# Shaping a nanobody against an ABM domain

The target is an ABM domain-containing protein from Eggerthellaceae. Every structure and binding outcome here is computed, not measured.

Target sequence: MIKVVANHVVLESRIDEFLEAGRQMIEASSNDVGNVHYTLNKNVQRGNEFAIIEMWESQEALAAHMESDHFKKYAPLMGSMLVEEPAIDVYEEV

Starting nanobody: QVQLQESGGGLVQAGGSLRLSCAASGRVEGILSMGWFRQAPGKEREFVAAIGVRSGSTNYADSVKGRFTISRDNAKNTVYLQMNSLKPEDTAVYYCAALSFLPGGQIPAYWGQGTQVTVSS

Folding the sequences together gives this model.
Amino acid sequence: MIKVVANHVVLESRIDEFLEAGRQMIEASSNDVGNVHYTLNKNVQRGNEFAIIEMWESQEALAAHMESDHFKKYAPLMGSMLVEEPAIDVYEEV
Amino acid sequence: QVQLQESGGGLVQAGGSLRLSCAASGRVEGILSMGWFRQAPGKEREFVAAIGVRSGSTNYADSVKGRFTISRDNAKNTVYLQMNSLKPEDTAVYYCAALSFLPGGQIPAYWGQGTQVTVSS
């Protein structure tokens, strides 16, 4: 079981656009083979920071997700709206 | 770092064709996918087409399906966008983009400078 936290620090002026692209990414990615969980979450302290929190059955499922049509479409768009590169951390349960 | 250089833009009459090229250089070994996006004046940047580097799988925006074809030359790290049956609505700056996988799990997007495509009626 693979867990991912992908944090995005979004340009203040682009939040609504970021969230619309994010909604499309969430909907499509939740249907990917081996996806257990895929949500977009707002930081409760910093309103321009949003995390995608993901759970995958395997590393192979995560790798296939990164080759998906929706990833190729929405990841570059979402990445273009950020203050800095997304911070992506990958975890296994201990 | 990945550097992207677009070429092939220009002025063309409606119904005409253009072929855009995007050459990648630098740390090309980590590239997962390459694609094309476009931005018309006063509009947000929108998806046009993408191709997976390892899989060769392609996807297109509905507005360009059947008219545009994305392809890749693996030996040259170059993607192409063949644009046929062009419409005035296709007028935009076209940007090449690449998603790259870095050590440490980061997946940055790299962008070219853009090339102008103008379709006259």

The site is largely helical, with nonpolar M66, F71, A75, P76 and L77 among charged E67, D69, K72 and K73. Loop residues E85 and P86 and strand residue I88 extend it.

Numbering is sequential along each chain, without an antibody scheme. Substitutions are always in the binder, and each trial is compared with the parent, the best design so far.

## 1. V53P/G104R

Q: Binder V53 (CDR2) grazes target E67, and G104 (CDR3) grazes target I88. Is V53P/G104R predicted to bind less or more avidly?

A: Far less avidly, with no reliable bound structure. Proline restricts the backbone and replacing glycine removes flexibility, so either could distort a loop.

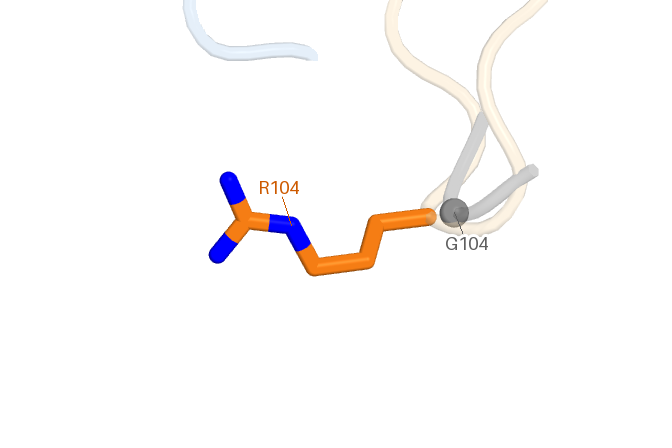
G104R, with no target residue near enough to draw; close-ups show old side chains gray, new ones orange and target residues blue. Only one of the repeated predictions is pictured each time, with dashes for its possible hydrogen bonds; some don't hold up in repeat predictions, and the text doesn't count them.

## 2. R54P/L99P

Q: Binder R54 (CDR2) brushes target E67, while L99 (CDR3) rests against target F71, A75 and P76. Is R54P/L99P predicted to bind more strongly?

A: No, it appears far weaker, and its placement is uncertain. Losing leucine's nonpolar contacts is a plausible cause, though either proline could bend its loop unfavorably.

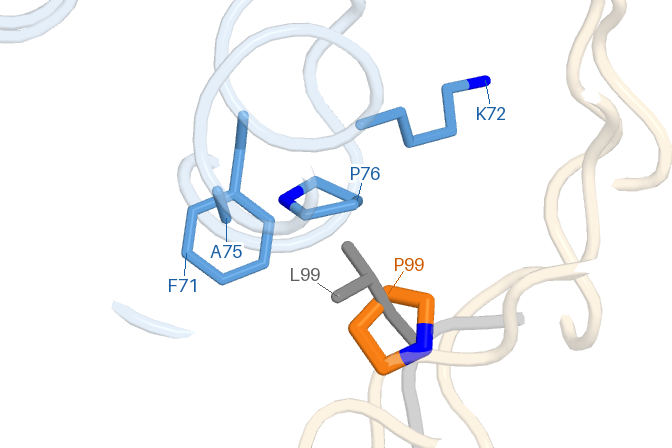
L99P beside target F71, K72, A75 and P76.

## 3. L32Y

Q: Binder L32 (CDR1) lightly touches target M66 and E67. Up, down or flat: predicted binding after L32Y?

A: Down. Tyrosine meets target M66 and F71, and binder S55 gains a backbone hydrogen bond to E67. However, binder I107 loses F71 and S57 loses its backbone bond to target K72, suggesting that the ring displaces its neighbors.

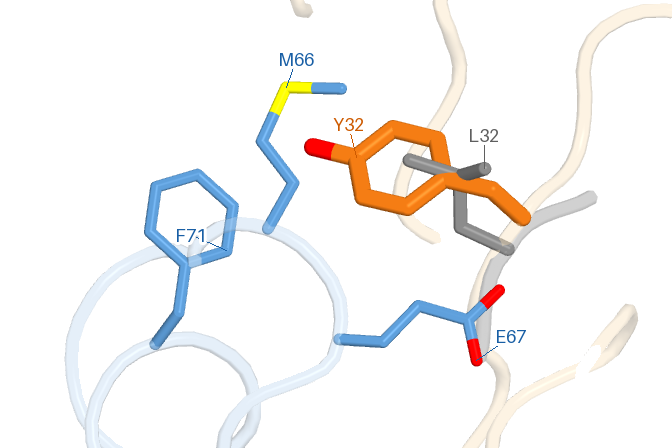
L32Y with target M66, E67 and F71.

## 4. P108S

Q: Binder P108 (CDR3) lies against target E85. True or false: P108S weakens predicted binding.

A: False, it strengthens it, and this variant becomes the parent. Serine keeps the contact and adds a hydrogen bond to E85. The carboxylate probably prefers a donor, which proline cannot supply.

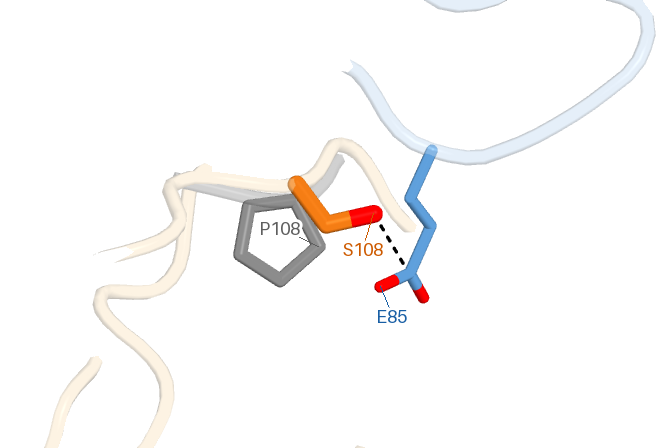
P108S next to target E85.

## 5. G52S

Q: Binder G52 (CDR2) just reaches target K72. Is predicted binding better after G52S, or not?

A: Not better; about unchanged, so the parent stays. Serine hydrogen-bonds to target E67 and K72, but these bonds may only repay the cost of displacing water.

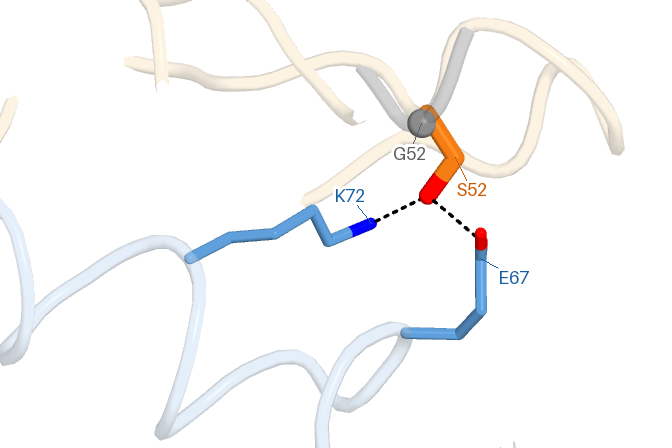
G52S with target E67 and K72.

## 6. S57L

Q: Binder S57 (CDR2) makes a backbone hydrogen bond to target K72. Does S57L improve predicted binding?

A: No, it declines. The backbone bond survives, so the contacts do not explain the loss. Leucine may be ill suited to these charged surroundings.

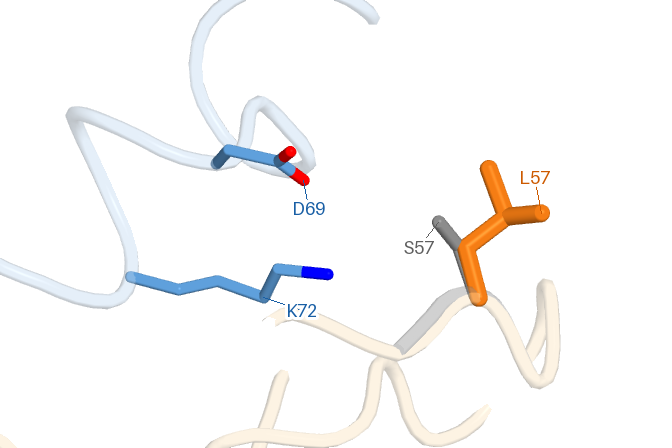
S57L near target D69 and K72.

## 7. S33V

Q: Binder S33 (CDR1) sits against target K72. Should we expect S33V to bind less or more avidly?

A: Much less avidly, with no dependable binding position. Valine branches close to the backbone, a shape that may fit poorly here.

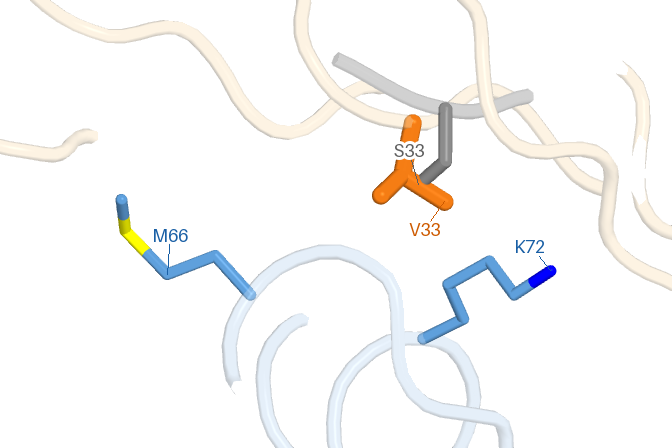
S33V near target M66 and K72.

## 8. S33F

Q: S33F puts an aromatic ring in place of that serine against target K72. Is it predicted to bind more strongly?

A: No, it appears weaker. The ring reaches target F71, K72 and P76, but binder L99 loses A75 and P76, and I107 loses M66. The new contacts seem to come at CDR3's expense.

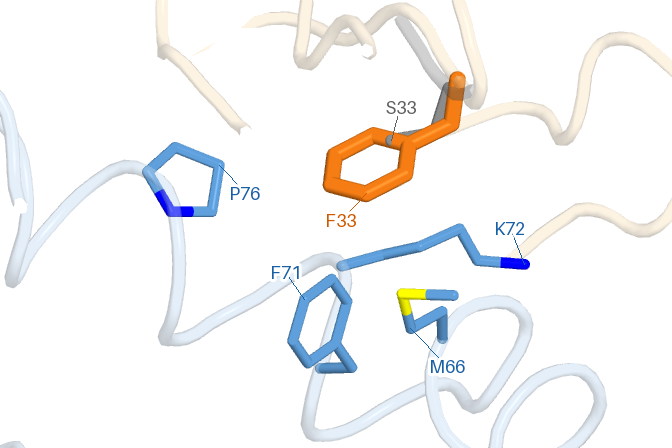
S33F among target M66, F71, K72 and P76.

## 9. S55T/A109N

Q: Binder S55 (CDR2) skims target E67, and A109 (CDR3) skims target P76. Which way does predicted binding move after S55T/A109N: up, down or flat?

A: Sharply down, leaving no trustworthy complex. Polar asparagine may suit P76's nonpolar ring poorly, or threonine's branch may disturb CDR2.

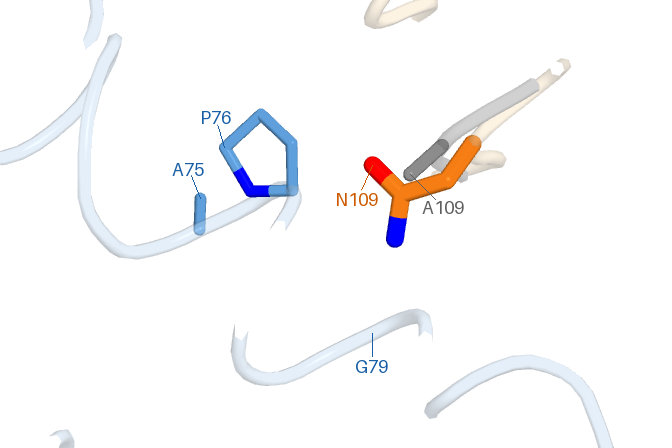
A109N near target A75, P76 and G79.

## 10. S55I/S108T

Q: Binder S55 is only just in contact with target E67, while S108 touches and hydrogen-bonds to target E85. True or false: S55I/S108T weakens predicted binding.

A: True, and greatly; how it would dock is unclear. Both variants with a branched residue at binder position 55 fare badly, which casts suspicion there, but neither isolates it.

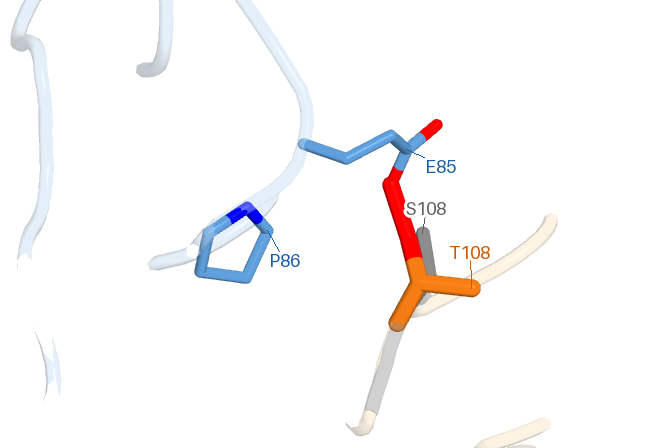
S108T beside target E85 and P86.

## 11. L32I/I107Y

Q: In this parent, binder L32 has no consistent target contact, and I107 (CDR3) leans on target M66. Is modelled binding better after L32I/I107Y, or not?

A: Better, yes, and both carry forward. I32 takes up M66, while Y107 spans target F71, P86 and I88. Binder R54 also gains a salt bridge, and S55 a backbone hydrogen bond, to target E67. The pair probably covers the nonpolar surface more fully, though neither substitution can be credited alone.

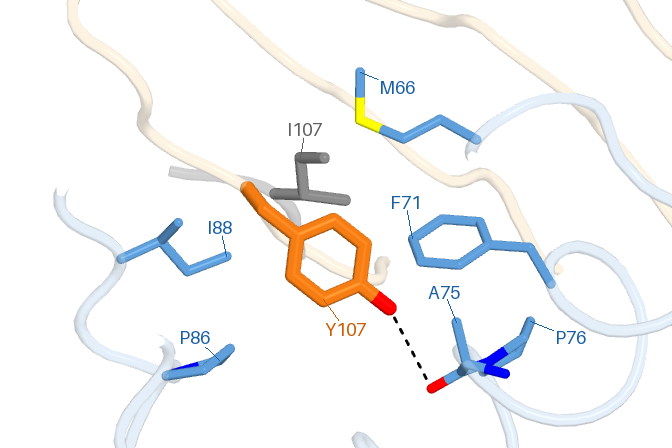
I107Y with target M66, F71, P86 and I88.

## 12. S33F

Q: Binder S33 still meets target K72 in the new parent. Does S33F improve predicted binding in this setting?

A: No, it declines. The ring again contacts target F71, K72 and P76, while binder L99 loses A75 and the bonds from R54 and S55 to target E67 disappear. Making room for it may shift the neighboring loops.

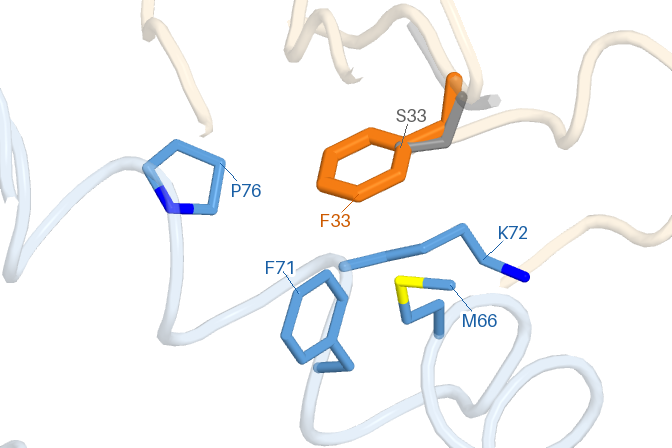
S33F in the updated parent, with target M66, F71, K72 and P76.

## 13. S33F/G52S

Q: Binder S33 contacts target K72, and G52 grazes target E67 and K72. Is S33F/G52S expected to bind less or more avidly?

A: Less avidly. F33 makes the same contacts as before, S52 hydrogen-bonds to E67, and binder S57 gains a bond to K72. Binder N59 trades its bond to target D69's backbone for another to that residue. Meanwhile, binder S55 loses its E67 bond and L99 loses target P76, so the polar gains apparently fail to compensate.

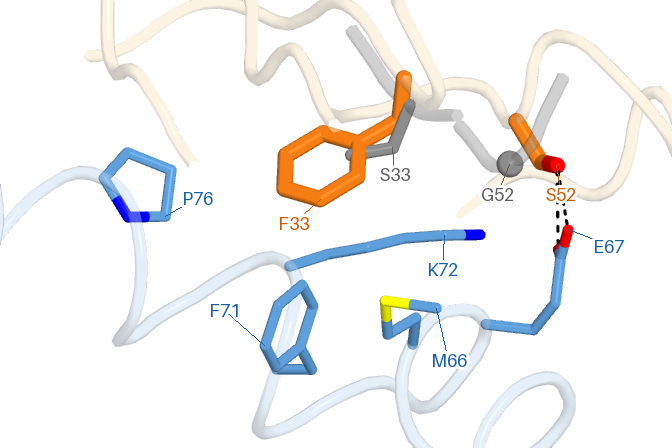
S33F/G52S with target M66, E67, F71, K72 and P76.

## 14. F101L

Q: Binder F101 (CDR3) presses against target M66. Is F101L predicted to bind more strongly?

A: Yes, it appears stronger and becomes the parent. Leucine keeps M66, and binder Q106 now touches target I88 and hydrogen-bonds to its backbone. Although binder I32 loses M66 and S55 loses its E67 bond, the smaller side chain may let CDR3 settle against the strand.

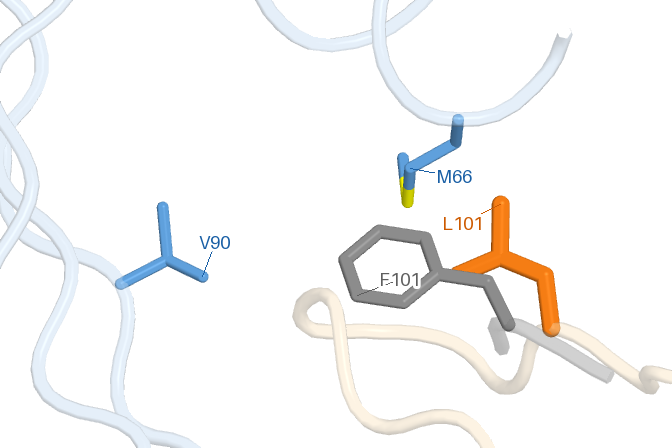
F101L near target M66 and V90.

## 15. L99A/A109G

Q: Binder L99 lies on target F71, A75 and P76, and A109 also touches P76. Is predicted binding up, down or flat after L99A/A109G?

A: Far down, with no convincing bound arrangement. Both substitutions remove nonpolar material around P76, probably leaving a gap, and glycine may also loosen the loop.

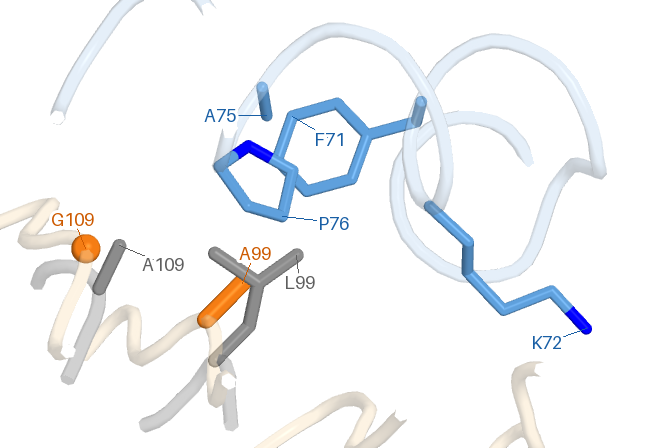
L99A/A109G beside target F71, K72, A75 and P76.

## 16. S33F/A109I

Q: Binder S33 rests on target K72, and A109 on target P76. True or false: S33F/A109I weakens predicted binding.

A: False, it strengthens it, and both are kept. F33 meets target F71, K72 and P76, I109 holds P76, and binder I32 regains target M66. Binder L99 loses A75 and P76, but the larger I109 may make up for that. A109I is never tested alone, and the parent has acquired F101L since S33F was last tried, so the credit cannot be assigned.

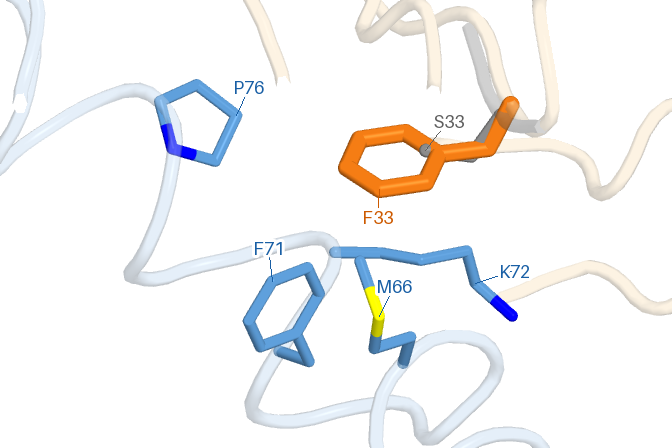
S33F among target M66, F71, K72 and P76.

## The resulting design

The best design is that of trial 16, carrying L32I/S33F/F101L/I107Y/P108S/A109I. It is predicted to bind far better than the start, with a confidently modelled interface.

Final sequence: QVQLQESGGGLVQAGGSLRLSCAASGRVEGIIFMGWFRQAPGKEREFVAAIGVRSGSTNYADSVKGRFTISRDNAKNTVYLQMNSLKPEDTAVYYCAALSLLPGGQYSIYWGQGTQVTVSS

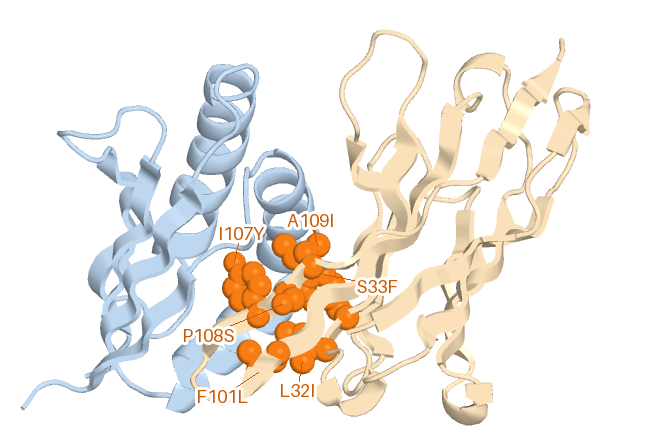
The final complex, with the target pale blue, the binder pale orange and side chains that differ from the start as orange spheres.

## What this target wants

The predictions favor well-fitted nonpolar cover over target M66, F71, P76 and I88. Binder I32 and L101 meet M66, L99 meets F71, and Y107 spans M66, F71, P86 and I88. Aromatic F33 covers F71, K72 and P76, but is favored only in the design that also has L101 and nonpolar I109. Binder framework residues F37, R45, F47 and W111 extend the contact across target K73, P76, L77 and S80.

Polar groups are favored at particular points: a small donor at binder 108 for target E85, Q106 for the backbone of target P86 and I88, and N59 for the backbone of target D69. Extra hydrogen bonds from binder 52 bring no clear gain.

The predictions disfavor tyrosine at binder 32, valine at 33 and leucine at 57. Paired substitutions also suggest, less certainly, avoiding new loop prolines, branching at 55, shrinking 99, and asparagine or glycine at 109. Above all, they favor added bulk only when its new contacts outweigh those it displaces.